# Computed substitutions in a minibinder for a Persephonella DUF5615 protein

The target is a DUF5615 domain-containing protein from Persephonella; the sequence shown may be a single domain of it. The binder is a 63-residue minibinder.

Target sequence: MKLLIDENVPLKLAVELLRLYPNSAYVLNSHLKGKSDKYLFEYAKKNEFIIITYDTDFLDMLSYPLENSPGRIILRYKNLKISETLEKTLKALEILKNRDLYNSIVIISNNKIRIKRYSL

Starting binder sequence: MEFYEDELDEEDLKKVEEARKNGYSKLSDVPEELEDAVILAMIFVVDGKRYSAEAQLREVFSQ

Structure prediction before any mutation:
């Protein structure tokens, strides 16, 4: 997987994701720092990243159309310690690793992974 | 960890029905315990069509 890790992802999780997925980028440690969500979306599309974020703005399909779009993973954890967040995220990405997430929204919550795919 | 592709589970469907009893105009107004189910319903009800988040929410509560 090649992840574009948004600034709202906790540092401990971002560091571990960069270690496990070395083609990934972290917004706060790259030239992407301070860029808009729109810029990040187009950058991910052009460079074939999968976006991982807590930001629900990416739910808006007028601003961020699902057709011909990068995969977007939206984290929805509630009342978890950072260690639990790490564990659940890594388990979820292991389940997702062999799936094509292009044109898809993924919602990861404490106990569930849900994918909505764009259908023609 | 449960995995769902292109479907809502029974728990999410029940929470959407509970949310429809009140009909919220903003996602931020949805009770925390119902919010994720409403988000999923927003994603599914428009089936990838180019709707704003507000229009998606409106479609959920028009069902």
């Amino acid at each position: 997987m090649k992840l574009l890790i948004d600034e709202n992802v906790p540092l401990k999780l971002a560091v571990e994701l960069l270690r496990l997925y070395p083609n990934s980028a972290y917004v706060l440690n790259s030239h992407l720092k301070g860029k808009s969500d729109k810029y990040l979306f187009e950058y991910a599309k052009k460079n074939e990243f999968i976006i991982i974020t807590y930001d629900t703005d990416f739910l808006d399909m007028l601003s961020y159309p699902l057709e011909n779009s990068p995969g977007r993973i939206i984290l929805r954890y509630k009342n978890l310690k950072i260690s639990e967040t790490l564990e659940k995220t890594l388990k979820a990405l292991e389940i997702l690793k062999n799936r094509d997430l292009y044109n898809s929204i993924v919602i990861i919550s404490n106990n569930k992974i849900r994918i909505k795919r764009y259908s023609l | 960890m449960e995995f769902y592709e292109d479907e809502l589970d029974e728990e999410d469907l029940k929470k959407v029905e509970e949310a429809r009893k009140n009909g919220y105009s903003k996602l931020s107004d949805v009770p925390e315990e119902l919010e994720d189910a409403v988000i999923l319903a927003m994603i599914f009800v428009v089936d990838g069509k180019r709707y704003s988040a507000e229009a998606q929410l409106r479609e959920v509560f028009s069902q």

All structures and outcomes here are computed by a prediction model, and no experiment has confirmed any of them.

The target site combines nonpolar and positively charged surface. I105, I107, I113 and I115 lie in strands, L59 and I95 in helices, and M61 and L62 in a loop. Around them sit R76, K78, K88, R99, K112, R114, K116 and R117. In the starting design, the binder's first strand (E2 to E5) forms backbone hydrogen bonds with N111, I113 and I115, its acidic residues face the target's lysines and arginines, and its second helix covers the isoleucines. Each candidate below modifies the best design so far, which is replaced only when a candidate ranks higher.

## Y4F, D6Y, E11A and F44H

This candidate combines four substitutions. In the binder, Y4 lies against K112 and R114 of the target and pairs through its backbone with I113 and I115. D6 contacts I115 and R117, E11 forms a salt bridge with K112, and F44 rests on K116.

Predicted affinity decreases sharply, and the starting design remains the best. F4 keeps the contacts of Y4, but Y6 is left with only a marginal contact to I115, and A11 and H44 have no steady partner. The loss of negative charge near K112 may contribute, though the four effects cannot be separated.

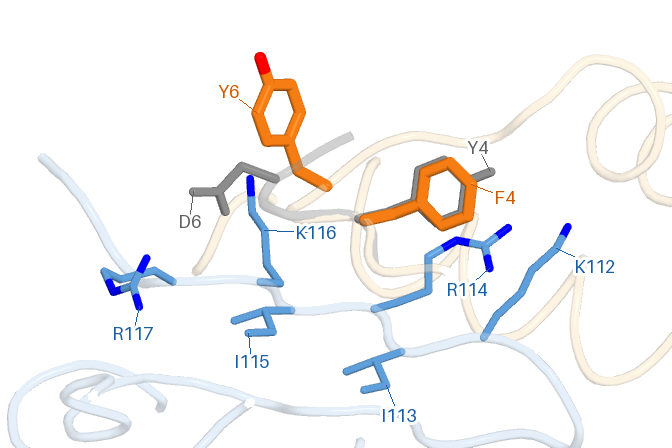
Close-up of Y4F and D6Y, with old side chains in gray, new ones in orange and target residues K112 to R117 in blue. Each close-up shows one of several predicted models, with close polar atoms joined by dashes; a bond that most other predictions lack is treated as absent in the text.

## E2K, F3D, Y4F and E32D

E2 pairs through its backbone with N111 and I113. F3 fills a nonpolar patch formed by I95, I113 and I115, beside R99. Y4 is as described above, and E32 contacts K78.

The candidate ranks lower, so the best design so far stands. D3 only grazes I113, F4 loses its firm contacts, and K2 keeps just the N111 pairing. D32 still has its backbone hydrogen bond to K78. A likely factor is the charged D3 among isoleucines, but it is not tested alone.

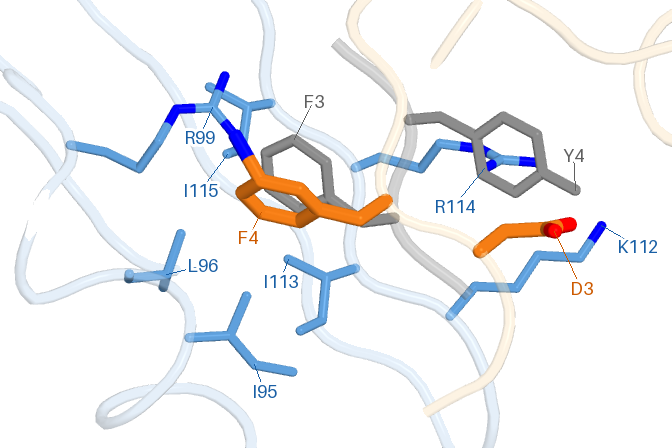
Close-up of Y4F and F3D beside target residues I95, L96, R99 and K112 to I115.

## E5G

E5, in the binder's first strand, forms salt bridges with R99 and R117 of the target. This single substitution removes its side chain entirely.

Predicted binding is much weaker, and the best design so far is retained. G5 gains a backbone hydrogen bond with I115, while Y4 and D6 lose theirs to the same residue and F3 comes away from I95. The probable reason is the missing negative charge between two arginines.

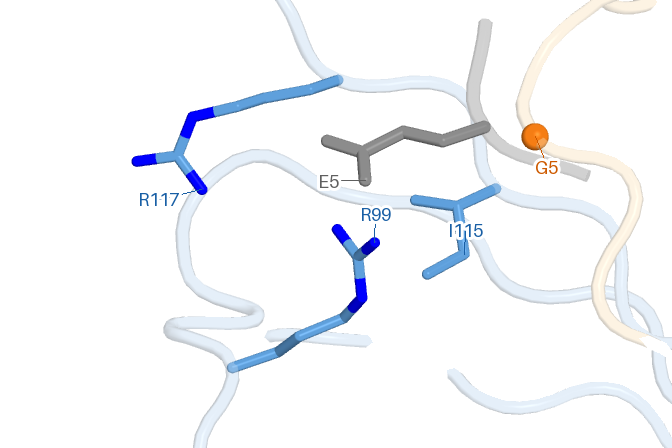
Close-up of E5G beside target residues R99, I115 and R117.

## Y4D, S52T, A53Y and Q56F

Along with the first-strand residue Y4, this candidate alters three positions near the target's L59 to L62 segment. S52 touches L62, A53 contacts D60 and forms a backbone hydrogen bond to it, and the Q56 side chain hydrogen-bonds to the backbone of M61.

Predicted affinity falls by a large margin; the starting design is still the one to beat. The model no longer places this binder with confidence, so no new contacts can be read and no substitution can be singled out.

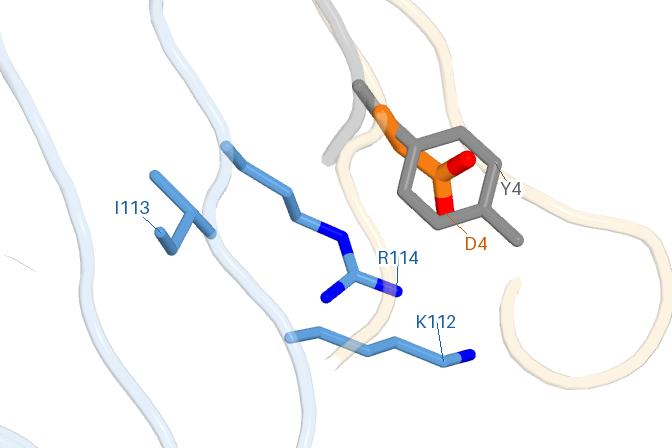
Close-up of Y4D beside target residues K112, I113 and R114.

## M1W

M1 sits at the start of the binder, against K88, A92, N111, K112 and I113. Tryptophan is larger and aromatic.

The candidate ranks far lower and is not carried forward. Yet W1 keeps every contact of M1 and adds K91, I95, I108 and N110, while Y4 loses its contact with K112. The listed contacts do not explain the size of the drop.

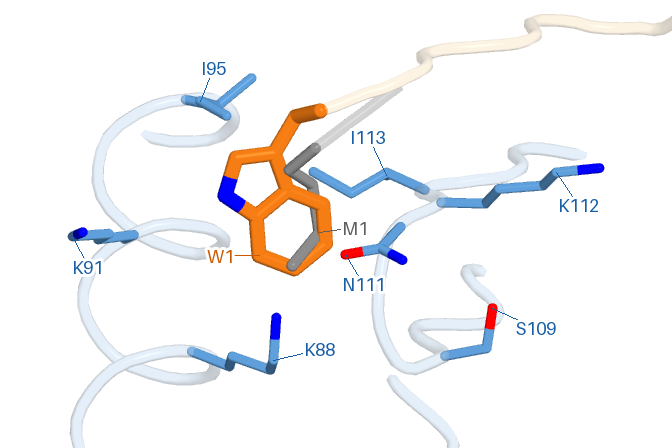
Close-up of M1W beside target residues K88, K91, I95, S109, N111, K112 and I113.

## D36S

D36, on the binder's second helix, forms salt bridges with R76 and K78. Serine is smaller and uncharged.

Predicted binding is reduced, and the best design so far does not change. S36 has only slight contact with R76 and S109, and E32 loses its backbone hydrogen bond to K78, although I39 gains contact with I107. Neutral serine probably cannot replace the attraction between aspartate and these two basic residues.

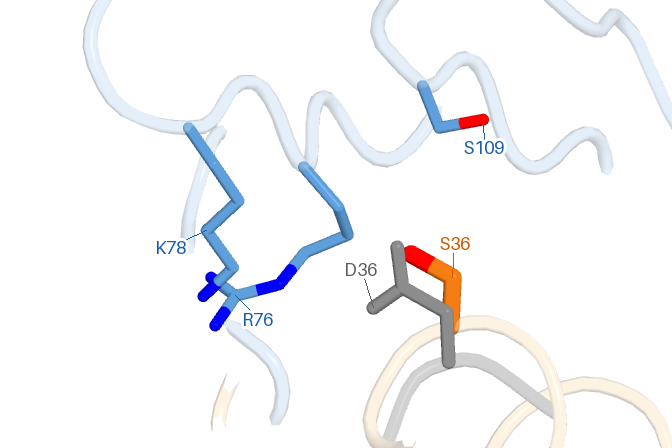
Close-up of D36S beside target residues R76, K78 and S109.

## A53I

A53 opens the binder's third helix, where it touches D60 and forms a backbone hydrogen bond to it. Isoleucine adds nonpolar bulk.

Predicted affinity increases, and this candidate becomes the best design so far. I53 keeps both interactions with D60 and also reaches L59. Elsewhere, D6 gains a salt bridge with K116, and M42 and V46 contact L59 and M61, while I43 gives up L59 and I107. The added nonpolar contact with L59 is a plausible source of the gain.

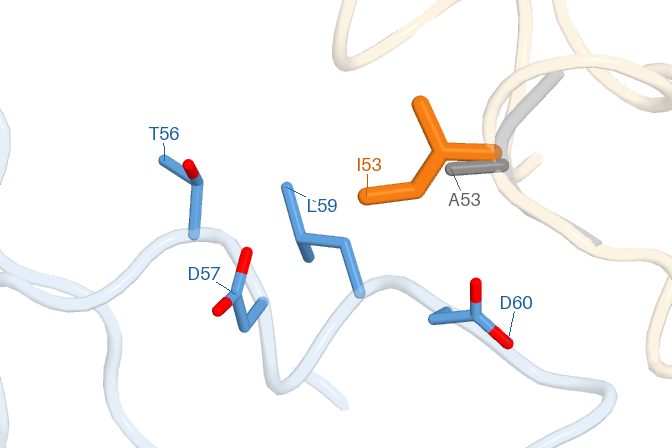
Close-up of A53I beside target residues T56, D57, L59 and D60.

## D6N, L40M, I43L and S52T

Here D6 contacts I115, K116 and R117. L40 lies against I107 and R114, I43 against M61, I105 and K116, and S52 against L62.

The candidate ranks higher and replaces the A53I design as the best so far. N6 loses the salt bridge with K116 but keeps its other interactions. M40 and T52 touch the same residues as before, L43 exchanges M61 for I107, and R50 regains L62. These are modest changes in shape and polarity, and the contacts do not show which of them matters.

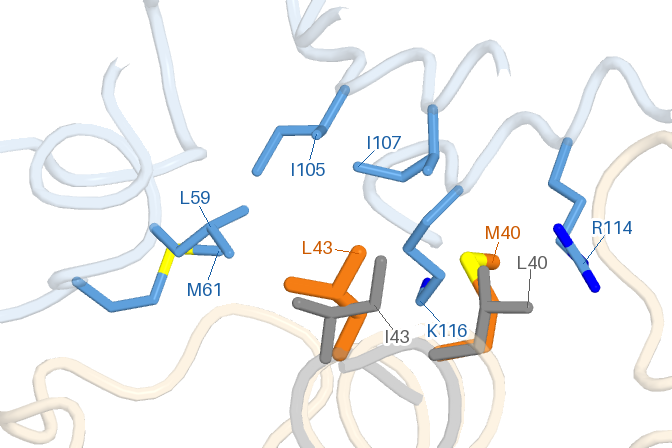
Close-up of I43L and L40M beside target residues L59, M61, I105, I107, R114 and K116.

## R50P

R50 is a loop residue of the binder that rests on L62 and P65. Proline is shorter and carries no charge.

Predicted binding is essentially unchanged, and the best design so far stays in place. P50 still touches L62 but not P65. Since R50 has no charged partner on the target, losing its charge probably costs little.

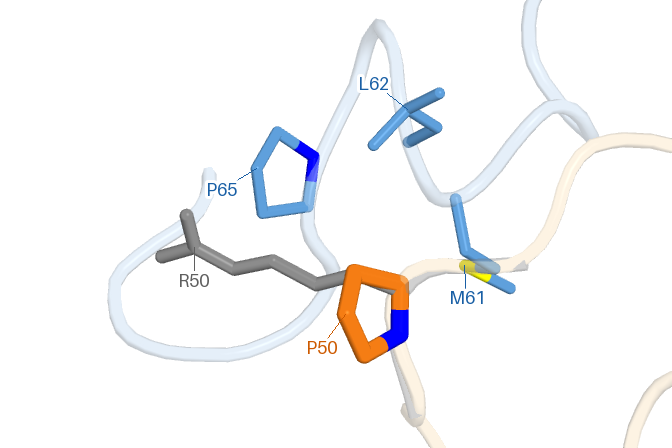
Close-up of R50P beside target residues M61, L62 and P65.

## D36Y

In the current best design, D36 forms a salt bridge with R76 alone. This substitution exchanges its charge for a large aromatic ring.

Predicted affinity drops severely, so the candidate is set aside. Y36 leaves R76 and lies against I107, S109 and K112, and E32 again loses its backbone hydrogen bond to K78. As with D36S, the loss of negative charge beside R76 is the likely problem, and the ring's new contacts do not make up for it.

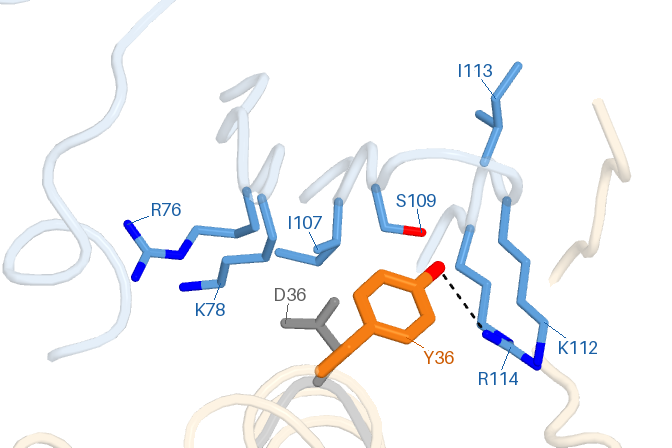
Close-up of D36Y beside target residues R76, K78, I107, S109 and K112 to R114.

## F3N, E5Q, E11L and F44L

F3 covers I95, I113 and I115, E5 bridges R99 and R117, E11 pairs with K112, and F44 touches K116. All four are replaced together.

Predicted binding is weaker, and the best design so far holds. N3 only brushes I113. Q5 shifts to K112 and I113, away from both arginines, and L11 and L44 find no steady partner. Lost nonpolar contact at position 3 and lost charge at 5 and 11 could all contribute; this candidate cannot apportion them.

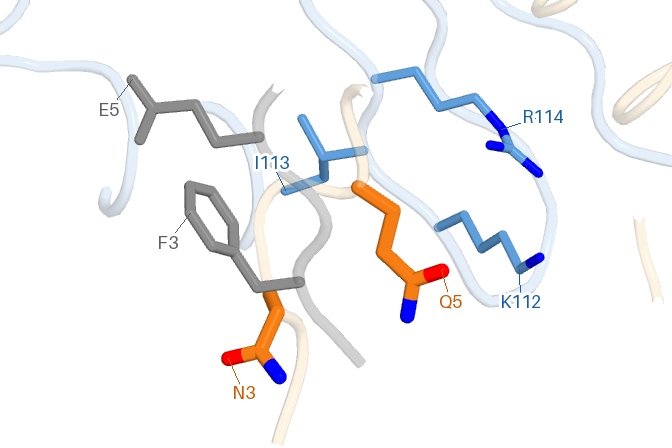
Close-up of E5Q and F3N, with the old binder laid onto the new pose, beside target residues K112, I113 and R114.

## Y4L, D9N, D12N and D47L

Y4 contacts K112 and pairs with I113 and I115. D9 forms a salt bridge with K112, D12 with K112 and R114, and D47 merely approaches Y118.

The candidate ranks far lower and is not adopted. L4 loses its backbone pairing, N9 and N12 have no steady contact, and L47 stays peripheral. E5 also releases R117. Removing two negative charges that face K112 and R114 is a reasonable partial explanation, but Y4L changes at the same time.

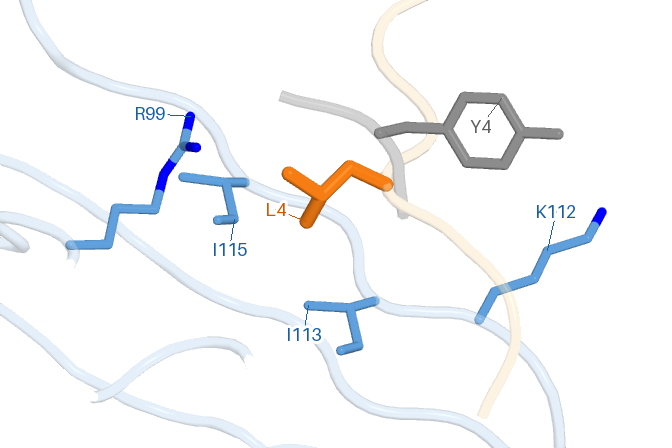
Close-up of Y4L beside target residues R99, K112, I113 and I115.

## N6D

N6 pairs through its backbone with I115, and its side chain hydrogen-bonds to the backbone of R117. This substitution restores the original aspartate.

There is no meaningful change in predicted affinity, and N6 is kept. D6 retains those interactions and regains the salt bridge with K116. That extra charge contact appears to add little, which also suggests that D6N contributed little to the earlier four-part gain.

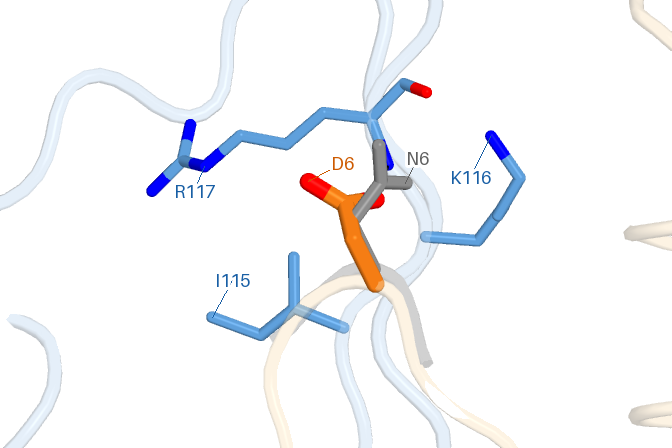
Close-up of N6D beside target residues I115, K116 and R117.

## F3I, Y4T, E35K and R50P

F3 and Y4 hold their first-strand positions, E35 forms a salt bridge with R76, and R50 touches L62 and P65.

Predicted binding is about the same, and the best design so far is kept. I3 still covers I113 and I115, T4 keeps its backbone pairing, and P50 keeps L62. K35 places like charge near R76, while E32 gains a salt bridge with that arginine. Retained nonpolar contact at position 3 may help, though offsetting effects could be hidden.

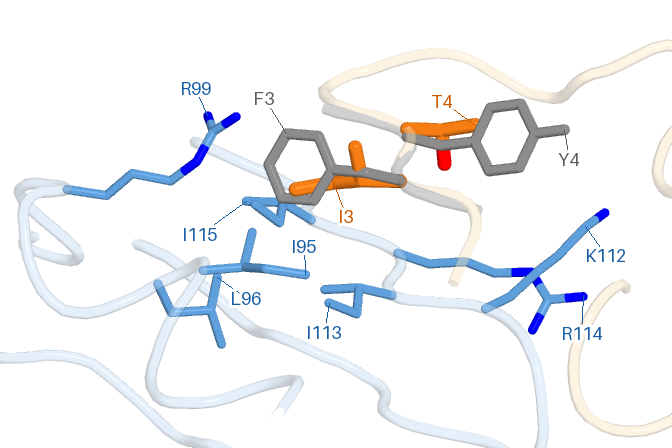
Close-up of F3I and Y4T beside target residues I95, L96, R99 and K112 to I115.

## E35Q

This single substitution keeps nearly the same size at position 35 but removes the charge that pairs with R76.

Predicted affinity is effectively unchanged, so E35 remains. Q35 forms a hydrogen bond with R76 in place of the salt bridge. The position seems tolerant, perhaps because neighboring D36 still supplies a negative charge to R76.

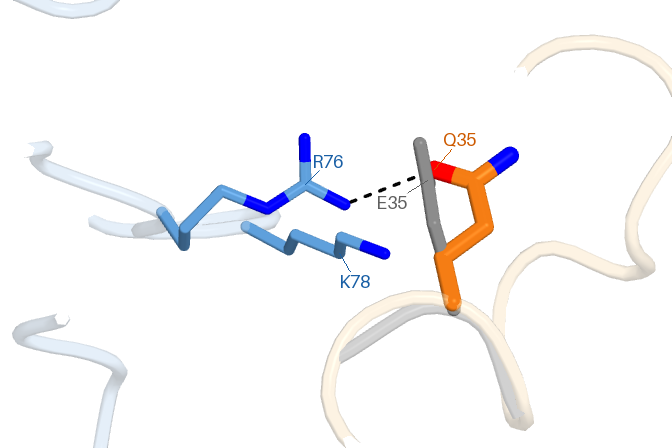
Close-up of E35Q beside target residues R76 and K78.

## N6A, L27I, I53L and Q56R

N6 contacts I115 and R117, L27 touches T56, I53 covers L59 and D60, and the Q56 side chain hydrogen-bonds to the backbone of L59.

Predicted binding is greatly reduced, and the best design so far survives. The binder's placement is again too uncertain to interpret, so neither the contacts nor the individual substitutions can account for the result.

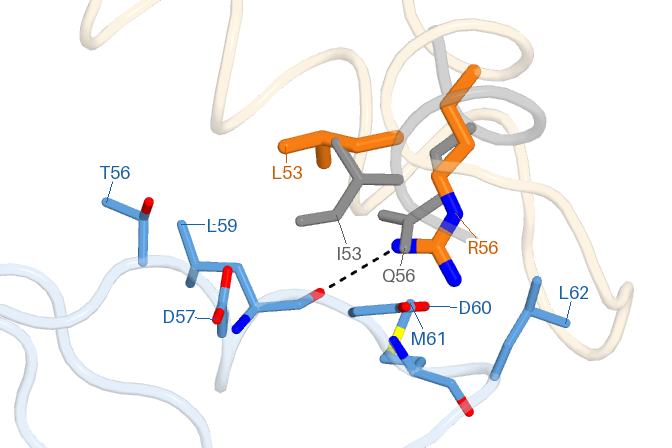
Close-up of Q56R and I53L beside target residues T56, D57, L59, D60, M61 and L62.

## I53F

I53 lies against L59 and D60. Phenylalanine brings a larger, aromatic side chain to the same place.

The candidate ranks far lower, leaving the best design so far as it was. F53 still touches both residues and gains a backbone hydrogen bond to D60, but I39 loses L59. The ring may simply be too large for this spot.

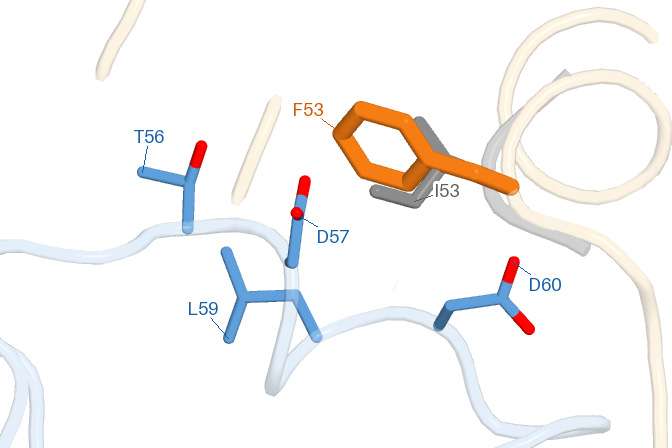
Close-up of I53F beside target residues T56, D57, L59 and D60.

## Final design

The best design overall is the one carrying A53I, D6N, L40M, I43L and S52T. It ranks higher than the starting design, and the model places its interface with confidence.

Final binder sequence: MEFYENELDEEDLKKVEEARKNGYSKLSDVPEELEDAVIMAMLFVVDGKRYTIEAQLREVFSQ

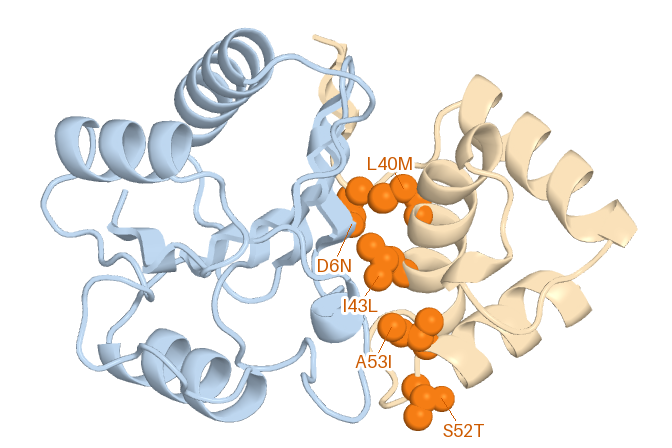
The whole final complex, with the target in pale blue, the binder in pale orange and the side chains that differ from the start as orange spheres.

## What this target wants from a binder

The predictions favor a binder that matches positive charge with negative charge and covers the isoleucines with nonpolar side chains. The clearest charge requirements are E5, facing R99 and R117, and D36, facing R76: single substitutions that remove either charge reduce predicted binding. D9, E11 and D12, near K112 and R114, probably also deserve acidic side chains, but they change only within groups. Position 35 is more forgiving.

Position 3 appears to suit a nonpolar side chain against I113 and I115. Phenylalanine and isoleucine both appear in well-ranked designs, whereas aspartate and asparagine occur only in weaker groups. At position 4, backbone pairing with I113 and I115 seems to matter more than an aromatic ring, since threonine is tolerated in one group.

At position 53, the predictions favor isoleucine beside L59 and D60: alanine ranks lower, and phenylalanine far lower. M40, L43 and T52 suit the site as a set, without individual credit. Position 6 accepts aspartate or asparagine, and position 50 accepts arginine or proline.

The main things to avoid are losing the acids at 5 and 36, placing polar side chains among the isoleucines, and assuming that a larger side chain is better. M1W and I53F both keep their target contacts, and both are predicted to bind much more weakly.